The starting design is a 65-residue helical minibinder against a cysteine hydrolase from Candidatus Marinimicrobia. All structures and binding outcomes here are computed, not measured.

Target: MIPKNAVLFIVDIQDGFDEPHFGNRNNHEAESNVARLLAAWRKSARPVMYAQHHSLNSDSPLHPSHPGVAIKQIVKPEAGEQVFFKTVNSAFIGTDLEEVLHEKGYDTLVFTGFTTNYCVSTTVRMASNLGFKTFVISDATASWDTVDHTGKTHPAETIHEIALANLHDEFATVLDSESLLAELEG

Starting design: MRELSEEKEKFAEELVEEFGLSDEEREEFFEFMLDFLEENNYSSKNKEIIVLYIFYQWAKEKAEQ

Computed backbone of the complex, before any changes:
Amino acid sequence: MIPKNAVLFIVDIQDGFDEPHFGNRNNHEAESNVARLLAAWRKSARPVMYAQHHSLNSDSPLHPSHPGVAIKQIVKPEAGEQVFFKTVNSAFIGTDLEEVLHEKGYDTLVFTGFTTNYCVSTTVRMASNLGFKTFVISDATASWDTVDHTGKTHPAETIHEIALANLHDEFATVLDSESLLAELEG
Amino acid sequence: MRELSEEKEKFAEELVEEFGLSDEEREEFFEFMLDFLEENNYSSKNKEIIVLYIFYQWAKEKAEQ
Repeated sequence: MIPKNAVLFIVDIQDGFDEPHFGNRNNHEAESNVARLLAAWRKSARPVMYAQHHSLNSDSPLHPSHPGVAIKQIVKPEAGEQVFFKTVNSAFIGTDLEEVLHEKGYDTLVFTGFTTNYCVSTTVRMASNLGFKTFVISDATASWDTVDHTGKTHPAETIHEIALANLHDEFATVLDSESLLAELEG
Repeated sequence: MRELSEEKEKFAEELVEEFGLSDEEREEFFEFMLDFLEENNYSSKNKEIIVLYIFYQWAKEKAEQ
């Protein structure tokens, strides 16, 4: 089910997401779960790729001038693991990601990272529409409290659950990290 | 031979001018950028953001000297 060349795609796990600016999040173990998946991917010589968000807003903790732009050490890229710099939600927009995936013959992507409802969702939906087979790892993604158009705050867990529900079976297969690791072993 | 793409070089020169770098600082920045790009596999169709990120990494290291 998970091909040998399935790409572990790590979206926007950056220090700046710890800033108070973002508020409350769910899945506090998401980074450690990504680290476990990353170790398994590297051990089995499977491809790893990253998106790194670079905000155009100089006040953002994800702006290139801010230390928050750095990918978190717990999931630090190794030499040879490609990092796509993006300025919008989709990792496909403004990057050569699609071209690189086709050149390497990669047709399956396993998505992790931040945020389930924004950059992960947008990138997953686009990958699916482009014909890639996609997986999203429920405990290796996270969302934050989100304010709606009426000013009401929705809890991160609710946002995350609904974002996954909107992706599952339409754009992606949703798995947890333990189920994914078990499939690599089988 | 180490080379910057024409687009990356153009944006780097714009930063040199904008921040008033001396000729020596310009050389330091360009060498730093070439080293940084060799050590990392960065890609984007927005070359400006790659150059800008590297510029701020160089500026941070220079301030720490």

The binder's loop from N41 to K45 runs along a target strand, making backbone hydrogen bonds with target V83, F85 and G94. Its S43 also hydrogen-bonds to target Q82 and D96, and K45 forms a salt bridge with target E99. From the binder's third helix, I49, I50, L52, Y53 and Y56 cover a patch formed by target H54, P64, S65, V69 and F85.

Each candidate changes the template, the best design so far, and is compared with it.

## Candidate 1: the loop

How does N41S/S44N/K45N rank against the template? Far below it in predicted binding. In the template, N41 lies against target Q82, S44 hydrogen-bonds to the backbone of target F85 and G94, and K45 pairs with target E99. The variant has no reliable placement. Asparagine cannot keep that salt bridge, but the three changes share the blame.

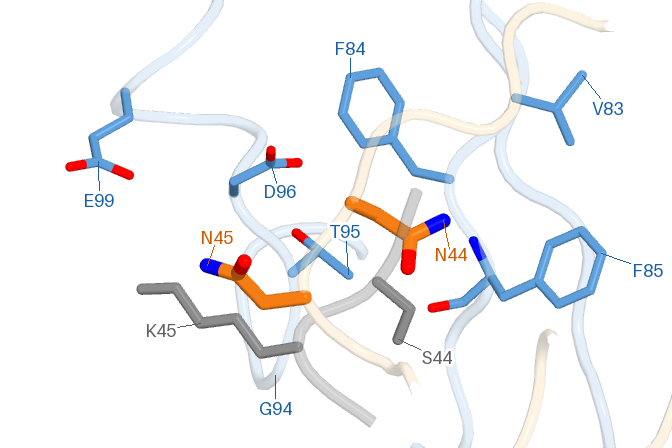
K45N and S44N near target F85, G94 and E99, with old side chains gray, new ones orange and target residues blue. Dashes in these pictures mark polar contacts in a single prediction; only those that persist from model to model count as bonds in the text.

## Candidate 2: tryptophan at 56

Does Y56W gain or lose affinity? Neither; predicted affinity is conserved. Tryptophan rests on target P64 and S65 as tyrosine does, so the larger ring finds no new partner. Y56 stays.

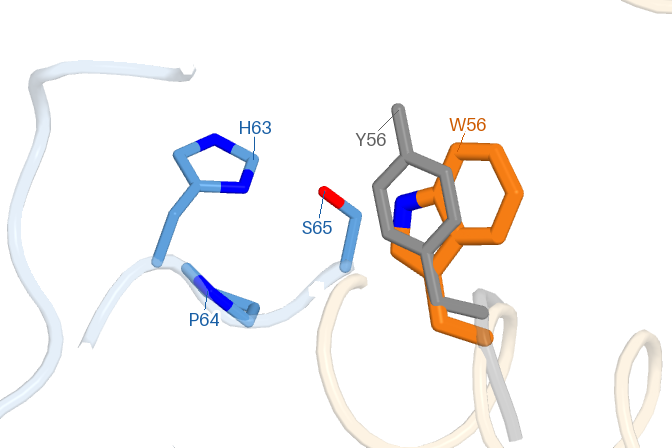
Y56W beside target H63, P64 and S65.

## Candidate 3: phenylalanine at 56

Does Y56F hurt or help? Neither, in the prediction. Phenylalanine keeps the contacts with target P64 and S65, suggesting that the hydroxyl is dispensable. The template is unchanged.

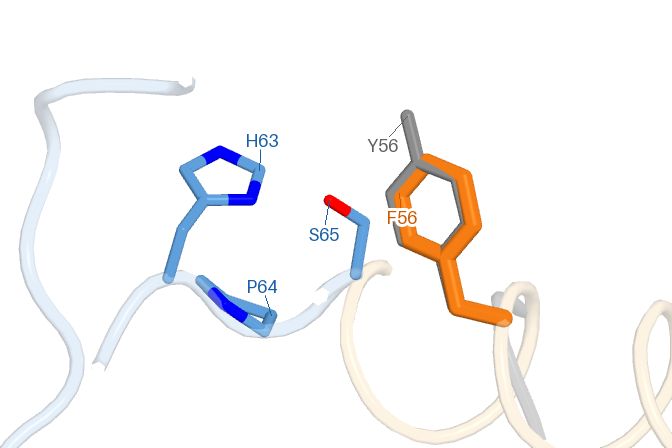
Y56F beside target H63, P64 and S65.

## Candidate 4: helices and loop

Does E39Q/N46V/Y56R do anything to binding? Yes, it greatly weakens predicted binding. In the template, E39 only grazes target A79, and N46 brushes target T87 and G94. Arginine puts a flexible, charged chain where a ring covered target P64. That is a plausible cause, but it is not isolated and the new pose is uncertain.

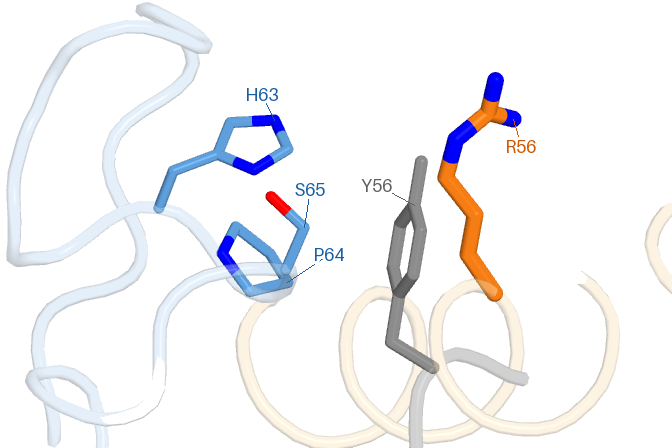
Y56R, overlaid on the earlier design's pose, near target P64 and S65.

## Candidate 5: leucine at 56

Is Y56L tolerated without loss of affinity? No, predicted affinity falls. Leucine still reaches target P64 and S65, so the contacts alone do not explain this. Aromatic rings stack well on proline, which may be why tyrosine, tryptophan and phenylalanine all do better.

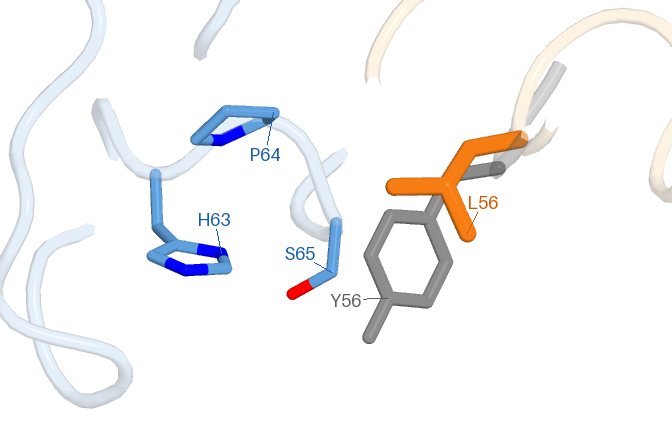
Y56L beside target H63, P64 and S65.

## Candidate 6: late in the third helix

Where does K60F rank? Above the template in predicted binding. Lysine has no lasting contact with the target, whereas phenylalanine settles against target H66 and P67. The ring probably extends the buried surface along the loop that position 56 already touches. K60F becomes the template.

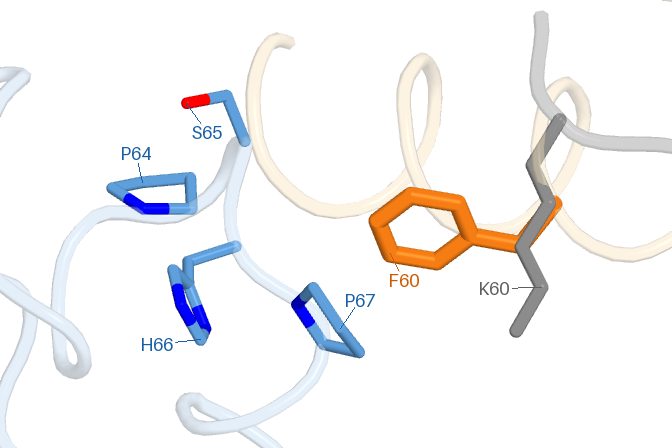
K60F beside target H66 and P67.

## Candidate 7: the middle of the loop

Does S43Y gain or lose affinity? It is predicted to lose a great deal. S43 hydrogen-bonds to target Q82 and D96 while its backbone pairs with target V83 and F85. With tyrosine, the binder cannot be placed reliably. The bulky ring probably does not fit where a small hydroxyl side chain does.

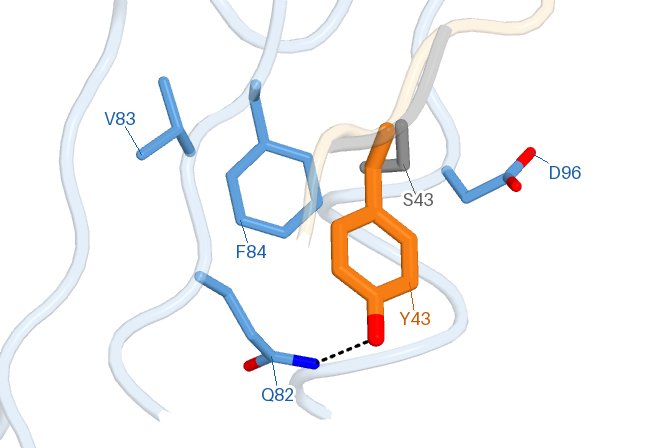
S43Y among target Q82, V83, F84 and D96.

## Candidate 8: loop and third helix

Does K45T/I49S/Y53H hurt or help? It hurts predicted binding badly, leaving no dependable pose. Threonine gives up the charge that pairs with target E99. I49 and Y53 both lie against target H54 and F85, and smaller, more polar replacements probably cover them poorly. The individual costs cannot be separated.

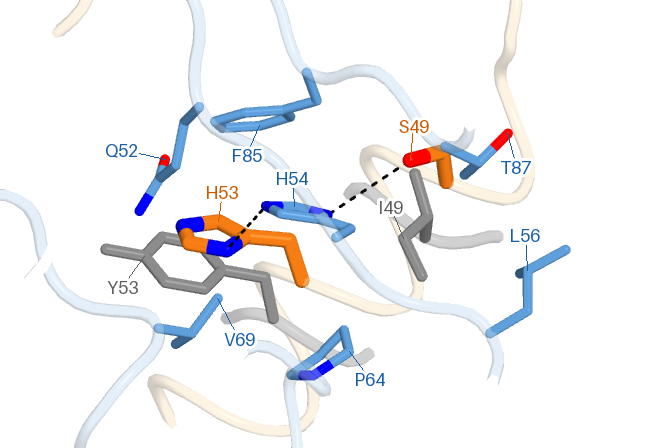
Y53H and I49S near target H54, P64, V69 and F85.

## Candidate 9: positions 41, 47 and 60

Does N41G/K47Y/F60K affect binding at all? Yes, predicted binding is much weaker. N41 leans on target Q82 and bonds to the backbone of target V83, but glycine only skims them. Binder S43 also loses its hydrogen bond to target Q82, though I49 gains contact with target T87. Position 47 stays off the interface, and F60K undoes the earlier gain at target H66 and P67. Both ends of the interface appear to loosen.

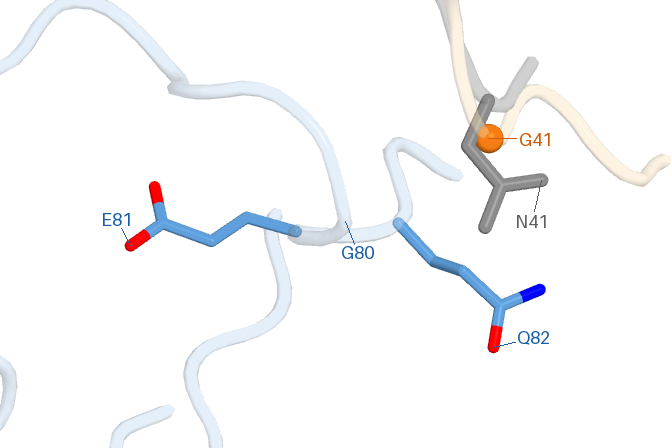
N41G beside target G80, E81 and Q82.

## Candidate 10: positions 39, 46 and 60

Is E39D/N46L/F60V tolerated? No, predicted affinity drops sharply and the pose becomes uncertain. E39 and N46 have only glancing contacts, while valine may be too short to replace the ring on target H66 and P67. Yet the starting design holds its pose without that ring, so the other changes may matter too.

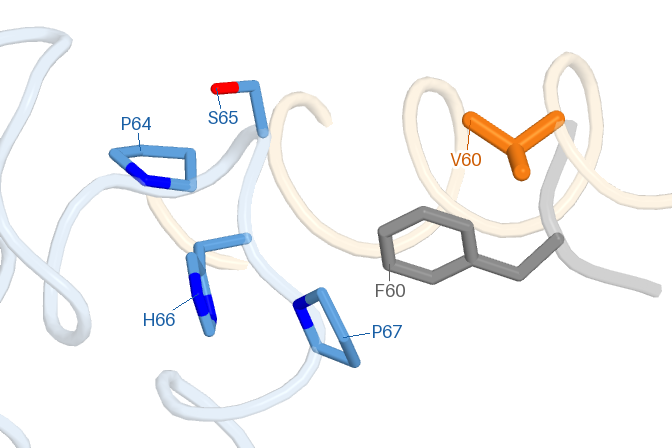
F60V, overlaid on the earlier design's pose, near target H66 and P67.

## Candidate 11: positions 36, 41 and 60

How does F36Y/N41G/F60K compare with the template? It ranks far lower in the prediction, with no settled placement. F36 has no regular target contact, so any effect of its new hydroxyl may be indirect. The other changes again remove side chains that meet target Q82, H66 and P67.

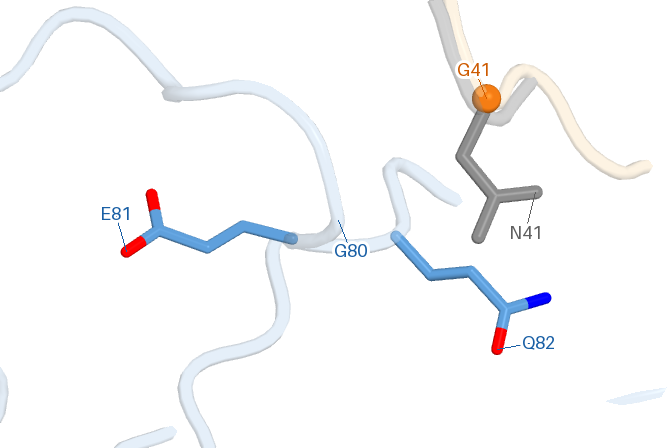
N41G near target G80, E81 and Q82.

## Candidate 12: positions 41, 50 and 60

Does N41G/I50E/F60K gain or lose affinity? It loses heavily in the prediction, and its pose is unreliable. Alongside the same pair of changes, I50E puts a charge where isoleucine meets target F85. Burying a carboxylate there would be costly, but the pair also fares badly in candidates without it.

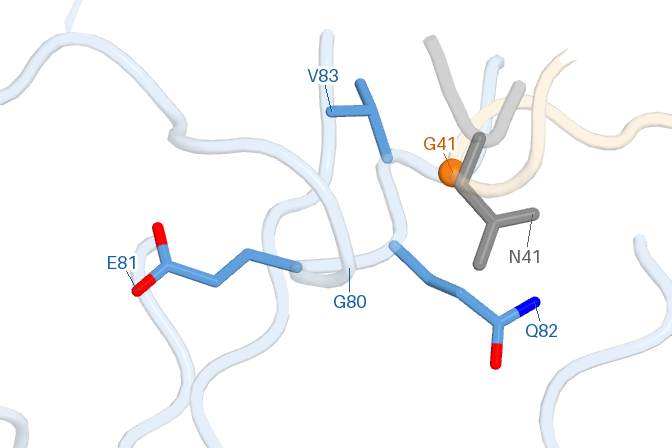
N41G near target G80, E81, Q82 and V83.

## Candidate 13: F56 with F60

Does Y56F hurt or help now that F60 is present? Neither; predicted binding is level. The ring still covers target P64 and S65, and the template keeps Y56.

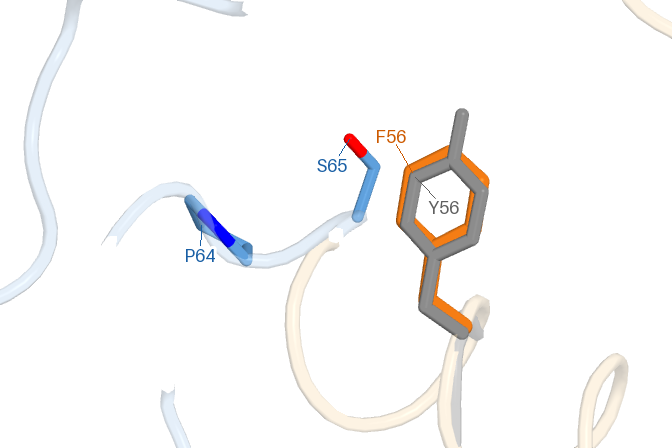
Y56F against target P64 and S65.

## Candidate 14: L56 with F60

Does Y56L do anything on this template? Yes, it weakens predicted binding severely. Tyrosine sits on target P64 and S65, while the leucine variant now lacks a trustworthy pose. F60 apparently cannot make up for the missing ring at 56.

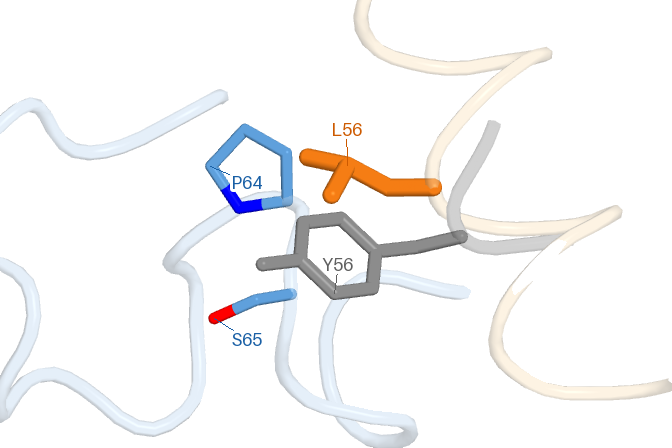
Y56L near target P64 and S65.

## Candidate 15: position 44

Is S44N tolerated on its own? No, much of the predicted affinity is lost, along with a clear pose. Serine hydrogen-bonds to the backbone of target F85 and G94, and the longer asparagine probably cannot match that close geometry. This change could be enough to explain the first candidate's loss.

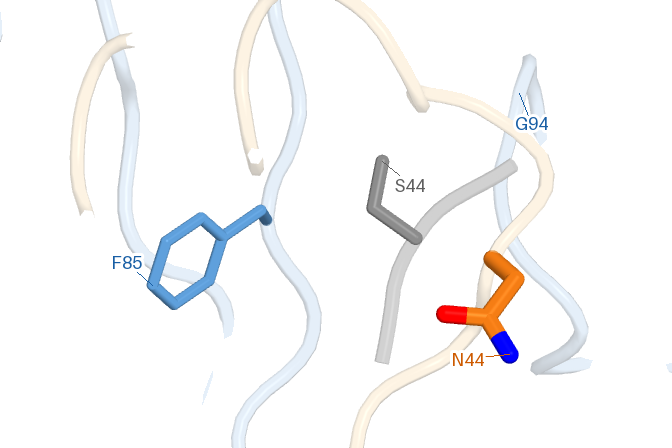
S44N beside target F85 and G94.

## Candidate 16: positions 25, 42 and 56

Where does E25D/Y42V/Y56F rank? Above the template in predicted binding. Position 25, in the second helix, stays clear of the target. Valine at 42 keeps tyrosine's contact with target F85 but gives up target V83, and F56 still covers target P64 and S65.

The contacts do not explain the gain. Y56F alone is neutral, which points to the other changes or the combination. Valine favors extended backbones and might suit a loop lying along a strand. All three changes enter the template.

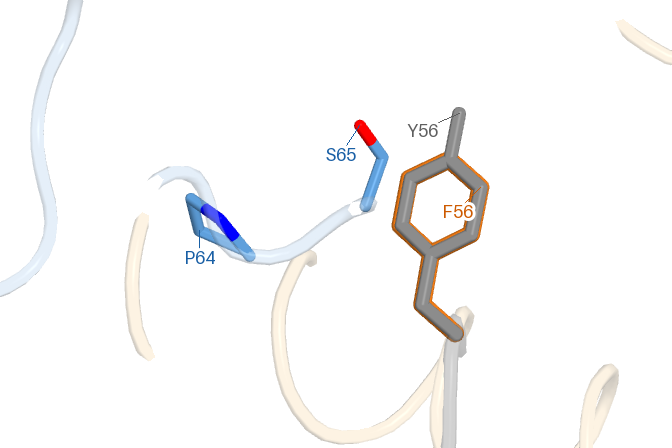
Y56F next to target P64 and S65.

## Candidate 17: position 52

Does L52M gain or lose affinity? Neither, as modelled. Methionine, also nonpolar, keeps leucine's contact with target P64, while binder I49 trades target P64 for T87. L52 stays.

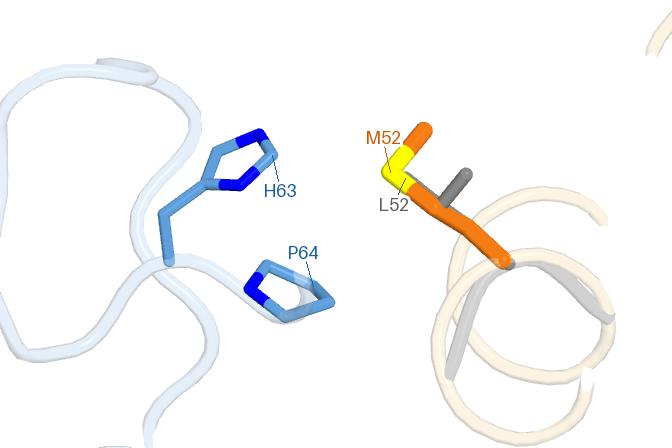
L52M beside target H63 and P64.

## What this target favors

The best design is E25D/Y42V/Y56F/K60F. It is predicted to bind far better than the start, with a confidently modelled interface.

Final design: MRELSEEKEKFAEELVEEFGLSDEDREEFFEFMLDFLEENNVSSKNKEIIVLYIFFQWAFEKAEQ

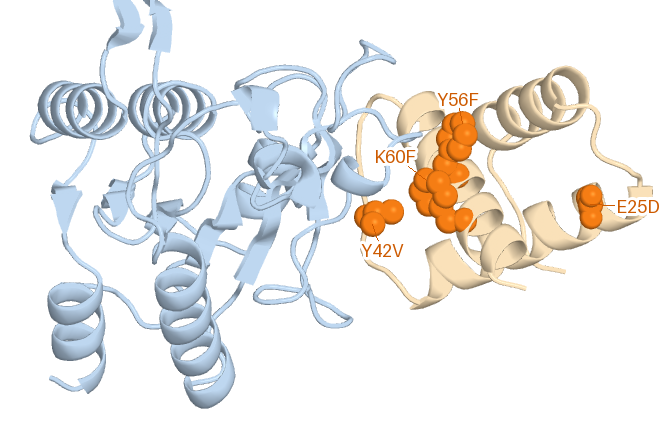
The final complex, with the target pale blue, the binder pale orange and the changed side chains as orange spheres.

The predictions favor a binder loop that pairs its backbone with target V83, F85 and G94. They favor small, hydrogen-bonding serines at 43 and 44, where tyrosine and asparagine, respectively, are very costly. N41 against target Q82 and K45 opposite target E99 look worth keeping, though both are changed only in combinations. Valine can serve at 42.

On the third helix, the predictions favor nonpolar or aromatic cover of target H54, V69 and F85 by I49, I50 and Y53; polar replacements there appear only in poorly ranked combinations. Position 52 accepts leucine or methionine. Position 56 does best with an aromatic ring on target P64, and leucine there is to be avoided. Phenylalanine at 60, reaching target P67, gives the one predicted gain traceable to a single change.